A tyrosine on a helix of Immunity protein 8, from Bacillales, marks one side of the site considered here. From it the surface runs across a largely nonpolar strand to another helix, where leucines lie among lysines.

The target sequence, possibly one domain of the protein: MINPILQSSHIRYDEWGEEPDDFYVCLEVFIGEEDKEGSEVFTFHVISPKRLLKNSKDTLEIEVGRGYLITSDYSLSRIEAKIDQLLKNCKRENWDLVINAISRYGIWEDES

The starting design, a three-helix minibinder of 67 residues: MSDEELREVIQALVDRVADDADKLRRLIAVSEEDVEFYREAGNNEAHTFFTFLLIGLRKALAELEAQ

Predicted structure:
């Protein structure tokens, strides 16, 4: 079994409203194999329900469900903990299967 | 965000599609999948969000079909 681990995360860009629970953060996440060098890059869209309401007028059905982490509490450490928990469910027999499992939650940057 | 605030946001989202039975049915199907998905993943906030959304969507569809 191959264990994916969160190596680092970086904010690519963000949008903020006046309230602390009104945000969208595009997070670039580096995930690698435990005890090995190298990483794959995944995009996670972290969005609050208020921001989802503002951004999704005509696209709600298209963007809800894949690649989005919905939370009303922006905290990078808590978001990373949620990603860590998701990765525990992505252990597979080979790296290609691990990437496929992670792609349920995020968008793999090398995906074509 | 309080449960009351979340319910207000959910109602606003539902209202945007409440007059379109086909969209409601599609979003219900998606939300049913996401409820189970986030329950299995242990993401309680997302699970709560989609649970509330599913309830609101089902209510809207029932009301539309009763007209």
């Amino acid at each position: 079994m191959i264990n994916p681990i969160l190596q680092s995360s970086h904010i690519r860009y963000d949008e903020w409203g006046e309230e602390p629970d009104d945000f969208y953060v595009c997070l670039e996440v580096f995930i690698g194999e435990e005890d090995k060098e190298g990483s794959e890059v995944f995009t996670f869209h972290v969005i609050s329900p208020k921001r989802l309401l503002k951004n999704s007028k005509d696209t709600l059905e298209i963007e809800v469900g894949r690649g989005y982490l919905i939370t009303s509490d922006y905290s990078l450490s808590r978001i990373e903990a949620k990603i860590d928990q998701l990765l525990k469910n992505c252990k597979r027999e080979n790296w290609d299967l691990v990437i496929n499992a992670i792609s349920r939650y995020g968008i793999w940057e090398d995906e074509s | 965000m309080s449960d009351e605030e979340l319910r207000e946001v959910i109602q606003a989202l539902v209202d945007r599609v409440a007059d379109d039975a086909d969209k409601l049915r599609r979003l219900i199907a998606v939300s049913e999948e996401d409820v189970e998905f986030y329950r299995e993943a242990g993401n309680n906030e997302a699970h709560t969000f989609f649970t509330f959304l599913l309830i609101g969507l089902r209510k809207a569809l029932a009301e539309l079909e009763a007209q």

All structures and binding effects here are computed estimates that experiments would have to confirm. Initially, the binder's first helix rests on target Pro49 and Leu53, its second reaches that tyrosine, Tyr105, and its third covers target Ile70. Changes are always in the binder, and each mutant is built on and compared with the best design so far.

What does D34H do in the second helix, where Asp34 only grazes target Val64 and Gly65?

Result: Computed binding goes down, and the mutant cannot be placed reliably on the target. The faint original contacts do not explain why.

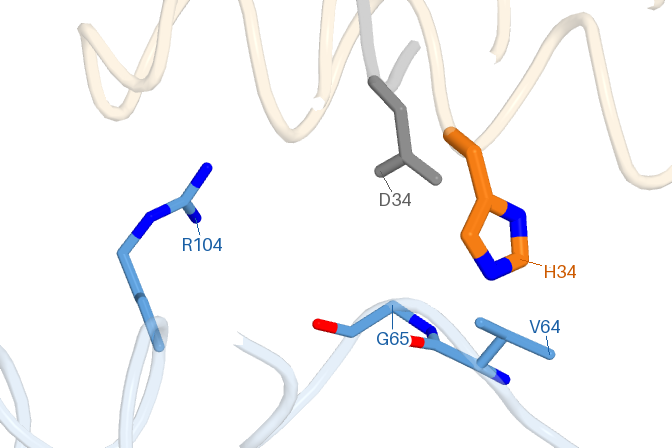
D34H near target Val64 and Gly65, with the old side chain in gray, the new one in orange and target residues in blue. In every panel, a dashed line is a polar contact in that particular model; the text follows the consensus of the predictions, so the two can differ.

Arg16, in the binder's first helix, lies against target Lys57 and hydrogen-bonds to the backbone of target Leu53. What if R16E reverses its charge?

Result: The change is predicted to be damaging, and no dependable bound arrangement emerges. Arginine's reach and hydrogen-bond donors may matter more than an opposite charge beside the lysine.

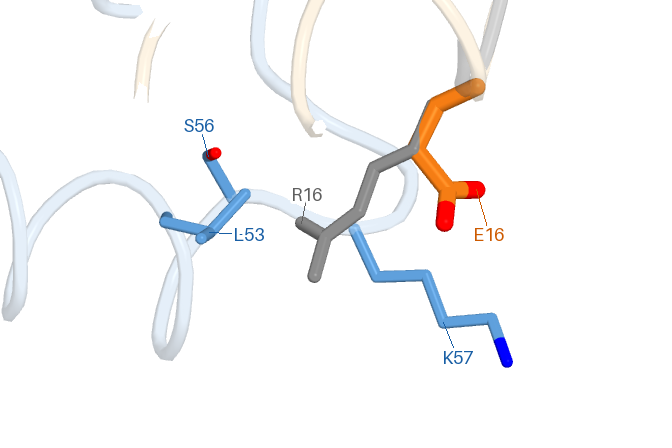
R16E laid onto the earlier design's pose, with target Leu53, Ser56 and Lys57.

How do F37Y, A41N and E45R fare together? Phe37 touches target Arg104 and Tyr105, and Ala41 shares that tyrosine. Binder Glu45 hydrogen-bonds to target Thr71 and Ser72 and forms a salt bridge with target Lys82.

Result: There is a predicted loss, with the binder's placement uncertain. Arginine might repel the lysine, but the three effects cannot be separated.

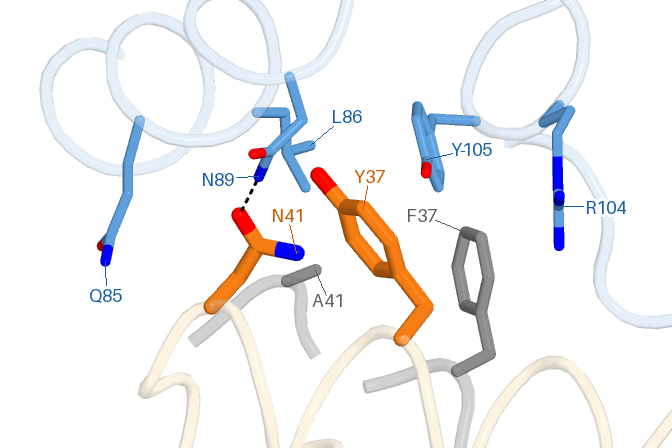
F37Y and A41N with target Leu86, Arg104 and Tyr105.

What about A12E, D34N and A46G, one in each helix? Ala12 rests on target Leu53, Asp34 skims target Val64 and Gly65, and Ala46 just reaches target Ile70.

Result: The modelled interaction gets much stronger, and all three changes are carried forward. Glu12 forms a salt bridge with target Lys57, while Asn34 and Gly46 remain marginal contacts. The first helix also picks up target Ser56 and Leu60, and binder Glu5 no longer sits near the like charge of target Asp21. Better charge pairing plausibly contributes, though no change is tested alone.

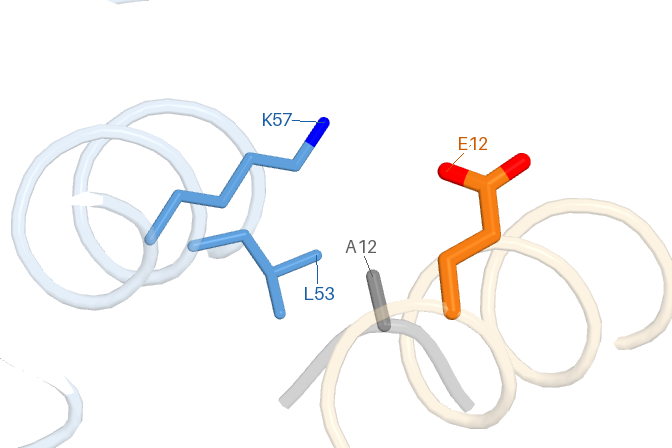
A12E with target Leu53 and Lys57.

Where do I10V, R16F and A41E lead? Ile10 brushes target Leu53, Arg16 now contacts target Leu60 and hydrogen-bonds to the backbone of target Lys57, and Ala41 meets target Tyr105.

Result: The set is predicted to diminish binding. Val10 makes no lasting contact, and Phe16 keeps only packing against the lysine. Glu41 reaches target Lys82 as well as Tyr105, but binder Phe37 leaves target Arg104 and Tyr105. These losses may outweigh the new contact.

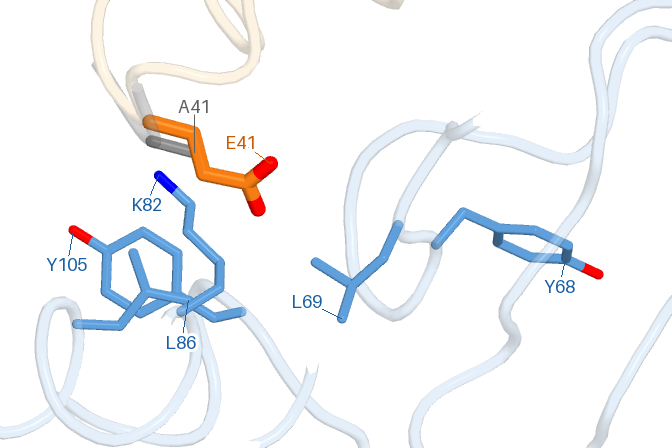
A41E with target Leu69, Lys82, Leu86 and Tyr105.

What happens with A41M alone, lengthening a second-helix side chain that touches only target Tyr105?

Result: Computed binding goes up, and the change is kept. Met41 lies among target Leu69, Leu86 and Tyr105, and its backbone hydrogen-bonds to target Lys82. A flexible, nonpolar chain seems to fill a pocket that alanine leaves mostly empty. The predicted gain comes even though binder Glu12 loses its salt bridge in this model.

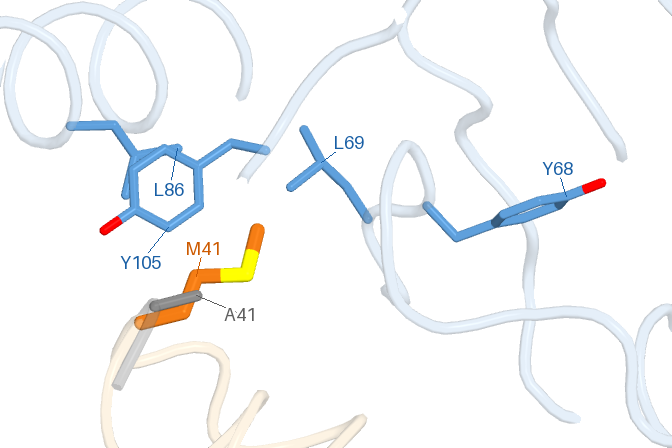
A41M with target Tyr68, Leu69, Leu86 and Tyr105.

What follows from V9M, M41E, N43V and F50W? Val9 contacts target Leu53, and Met41 occupies the pocket. Asn43, in a binder loop, hydrogen-bonds to the backbone of target Ile70, and binder Phe50 covers target Ile62 and Val64.

Result: The predicted loss is large, and no trustworthy complex is found. Putting a charge among leucines and removing a hydrogen-bonding amide are both possible causes.

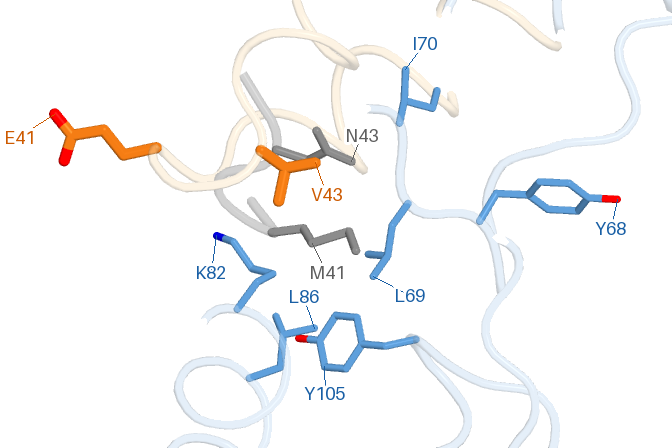
M41E and N43V laid onto the earlier design's pose, with target Leu69, Ile70, Leu86 and Tyr105.

And V9Y, V17M, F37T and M41V? Val9 sits on target Leu53, Val17 on target Leu60, Phe37 across target Gly65, Arg66 and Tyr105, and Met41 in the pocket.

Result: The modelled interaction gets weaker. Tyr9 keeps its partner, but Met17 scarcely reaches its own, Thr37 has no stable contact, and Val41 misses target Leu69. The shorter second-helix side chains probably cover too little surface.

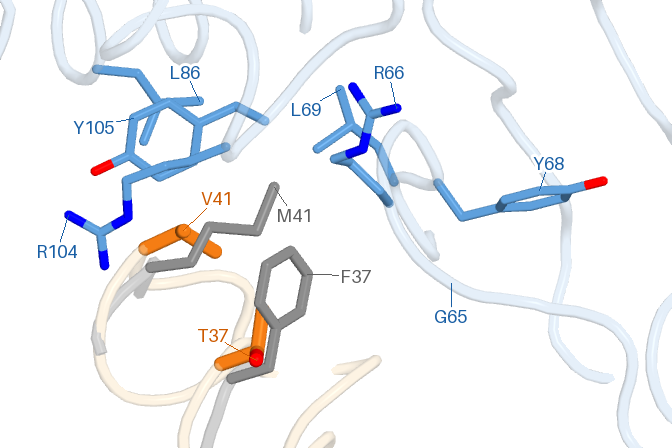
M41V and F37T with target Gly65, Arg66, Leu69, Leu86 and Tyr105.

How does the second helix respond to F37L, Y38M and E40Q? Phe37 spans target Gly65, Arg66 and Tyr105. Tyr38 touches target Ile70 and hydrogen-bonds to the target backbone at Gly65 and Tyr68, while Glu40 forms a salt bridge with target Arg104.

Result: Computed binding goes down sharply. Leu37 retains only target Gly65, Met38 only target Ile70, and Gln40 trades the salt bridge for a hydrogen bond. Binder Asn43 also loses its bond to the target backbone. The combined loss of ring packing and polar anchors is the likely cost.

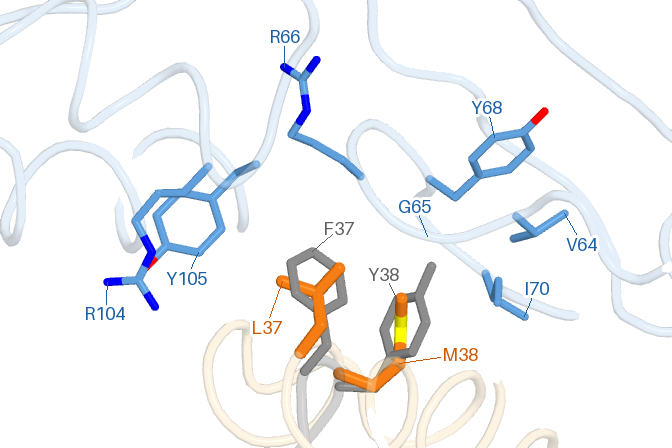
F37L and Y38M with target Gly65, Arg66, Tyr68, Ile70 and Tyr105.

Binder Met41 touches target Leu69, Leu86 and Tyr105. What does the bulkier M41W do there?

Result: It is predicted to be damaging. Trp41 adds target Phe44 and Tyr68 but gives up Leu86, and the binder's own Leu53 loses target Ile62. The rigid ring may fit only by disturbing the surrounding packing.

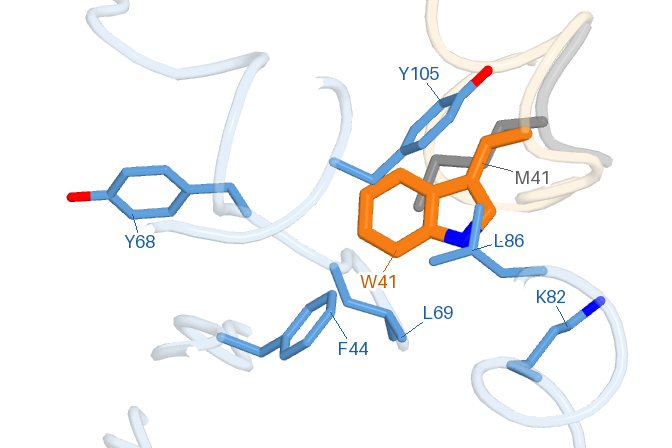
M41W with target Phe44, Tyr68, Leu69, Leu86 and Tyr105.

What comes of L13M, F50V, G56A and L57Q? Leu13, in the first helix, touches target Leu60. In the third, Phe50 covers target Ile62 and Val64, while binder Gly56 and Leu57 have no regular partner on the target.

Result: The combination is predicted to be advantageous and becomes the best design so far. Met13 settles against target Leu52, Leu53 and Ile62, and binder Met1, Leu6 and Val9 gain target Pro49. Val50 merely grazes target Val64, and Ala56 and Gln57 stay out of contact. Methionine may seat the first helix better, but the credit belongs to the set.

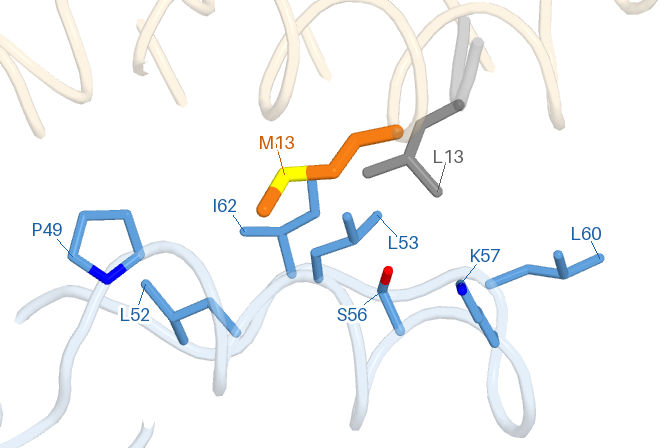
L13M with target Leu52, Leu53, Leu60 and Ile62.

In this design, binder Glu12 rests on target Leu53 and again pairs with target Lys57. What is the effect of E12Y?

Result: Computed binding is essentially unchanged, and the change is not adopted. Tyr12 makes no persistent contact, so the salt bridge appears dispensable here, although other contacts shift too.

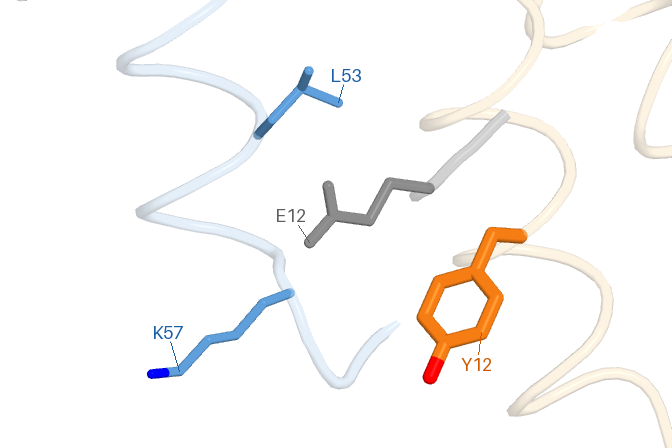
E12Y with target Leu53 and Lys57.

What if M41N puts a small amide where methionine meets target Leu69, Leu86 and Tyr105?

Result: The modelled interaction gets much weaker. Asn41 keeps target Leu86 and Tyr105 but not Leu69, and binder Glu12 loses its salt bridge. As a single change, this is good evidence that the pocket prefers a longer, nonpolar side chain.

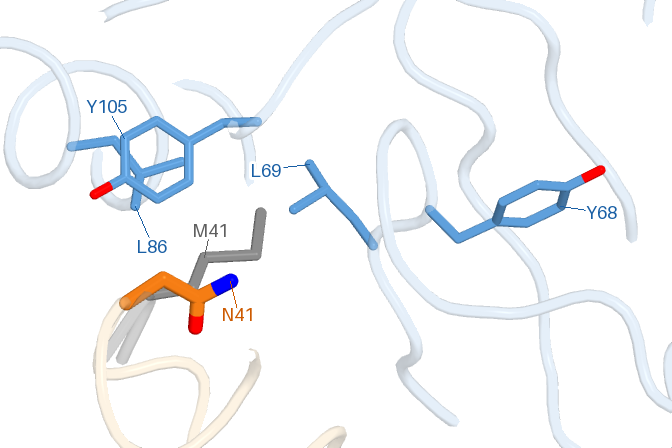
M41N with target Leu69, Leu86 and Tyr105.

How does M41N behave alongside M1S, M13I and R16K? Met41 fills the pocket, Met1 touches target Pro49 and Lys50, Met13 meets target Leu52, Leu53 and Ile62, and Arg16 lies against the like-charged target Lys57.

Result: Again there is a large predicted loss. Ser1 disengages, Ile13 loses target Leu52, Lys16 moves to target Leu60, and Asn41 misses both pocket leucines. M41N could suffice as an explanation, so the other changes are hard to judge.

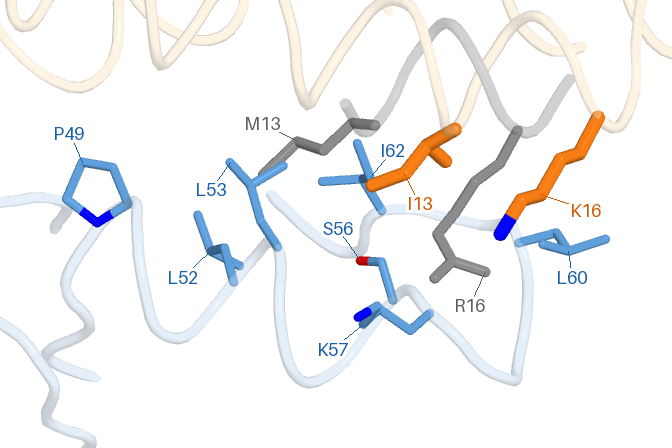
M13I and R16K with target Leu52, Leu53, Lys57, Leu60 and Ile62.

What do K23I, N34E, M41E and G46S produce? Lys23 forms a salt bridge with target Glu61, and Met41 sits in the pocket. Asn34 lightly touches target Val64 and Gly65, as Gly46 does target Ile70.

Result: They are predicted to diminish binding greatly. Ser46 gains a hydrogen bond to the backbone of target Ile70, but binder Asn43 loses its own. Glu34 meets target Val64, Ile23 cannot form the salt bridge, and Glu41 misses target Leu69. Charge in the nonpolar pocket is again a suspect.

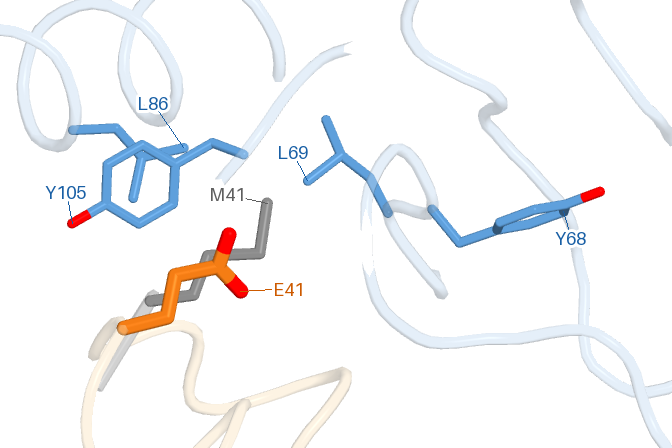
M41E with target Tyr68, Leu69, Leu86 and Tyr105.

What about V30I, F49L and Q57A? Only Phe49, in the third helix, has consistent partners: target Pro49, Leu52, Ile62 and Ile70.

Result: The changes are predicted to be tolerated, with no clear gain, and are not retained. Leu49 holds target Pro49 and Leu52 but neither isoleucine, while binder Ile10 gains target Leu53. A smaller nonpolar side chain apparently serves in this combination.

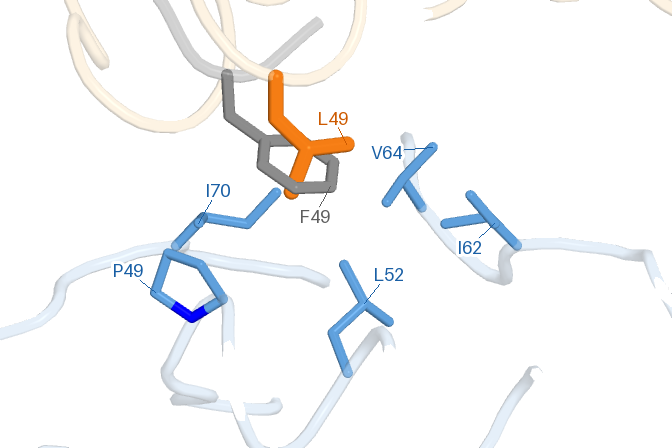
F49L with target Pro49, Leu52, Ile62 and Ile70.

How do I10A, M13R, D15N and F49A compare? Ile10 and Asp15 lack stable contacts, whereas Met13 and Phe49 share the patch around target Leu52 and Ile62.

Result: Computed binding goes down steeply. Arg13 touches target Leu53 and hydrogen-bonds to its backbone but loses target Leu52 and Ile62. Ala10 and Ala49 hardly reach the target, and Asn15 stays clear. Stripping two large nonpolar groups from one patch probably accounts for much of this.

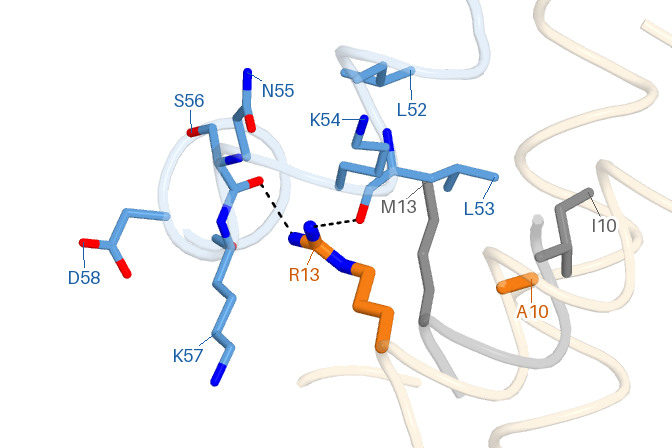
M13R and I10A with target Leu52, Leu53, Lys54 and Lys57.

What happens with V9L, M41Q, N43D and G46A? Val9 contacts target Pro49 and Leu53, and Met41 fills the pocket. Asn43 touches target Leu69 and bonds to the backbone of target Ile70, a residue that Gly46 skims.

Result: The mutant shows a large predicted loss. Leu9 keeps only target Leu53, Gln41 misses target Leu69, and Asp43 exchanges its strand contacts for target Lys82. Ala46 does meet target Ile70, but seemingly cannot compensate.

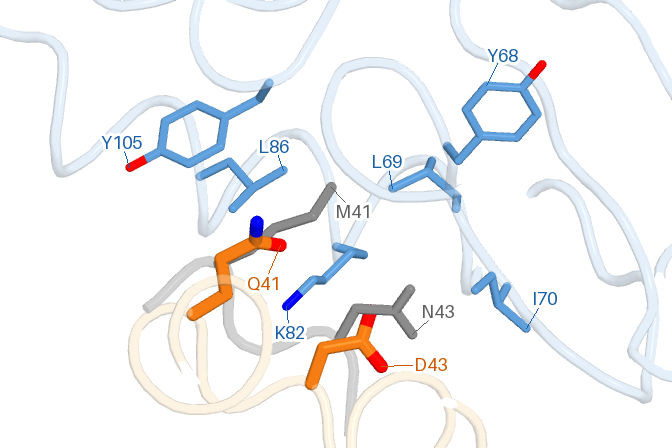
M41Q and N43D with target Leu69, Ile70, Lys82, Leu86 and Tyr105.

Where do M13I, R16K, K23E and G46A take the design? Met13 contacts target Leu52, Leu53 and Ile62, Arg16 lies on target Lys57, Lys23 pairs with target Glu61, and Gly46 grazes target Ile70.

Result: The modelled interaction gets far weaker, even with binder Met41 intact. Ile13 keeps only target Ile62, and Glu23 loses the salt bridge. Lys16 touches target Leu60 and bonds to the backbone of target Lys57, and Ala46 meets target Ile70. Reduced packing and the reversed charge may both contribute.

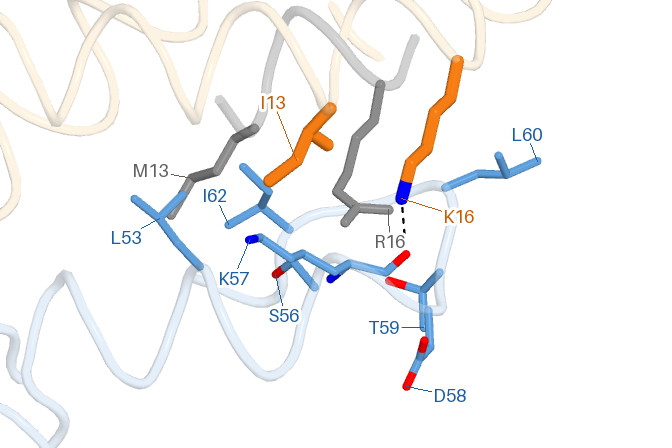
M13I and R16K with target Leu53, Lys57, Leu60 and Ile62.

The best design overall carries A12E, L13M, D34N, A41M, A46G, F50V, G56A and L57Q, and shows a large predicted gain over the start.

Its sequence: MSDEELREVIQEMVDRVADDADKLRRLIAVSEENVEFYREMGNNEGHTFVTFLLIAQRKALAELEAQ

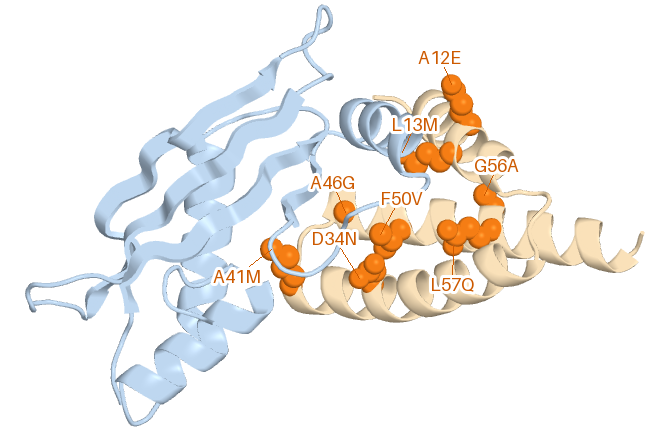
The whole final complex, with the target in pale blue, the binder in pale orange and side chains that differ from the start as orange spheres.

What, then, does this target want from a binder? The predictions most clearly favor a long, flexible, nonpolar side chain at binder position 41, reaching target Leu69, Leu86 and Tyr105. Methionine outperforms alanine, tryptophan and asparagine in direct comparisons, and every combination placing glutamate, glutamine or valine there brings a predicted loss.

With less certainty, because the changes come in groups, they favor nonpolar cover for target Pro49, Leu52, Leu53 and Ile62, supplied by methionine at binder position 13 and phenylalanine or leucine at 49. They also favor keeping the binder's aromatic Phe37 and Tyr38, the hydrogen bonds of its Tyr38, Asn43 and Glu45, and its Lys23 and Glu40 opposite target Glu61 and Arg104. Arginine remains the preferred choice at binder position 16, whereas position 12 accepts glutamate or tyrosine.

The predictions argue against polar or oversized side chains in the pocket, against stripping nonpolar bulk from binder positions 13 and 49 together, and against giving up hydrogen bonds to the backbone of the target's strand.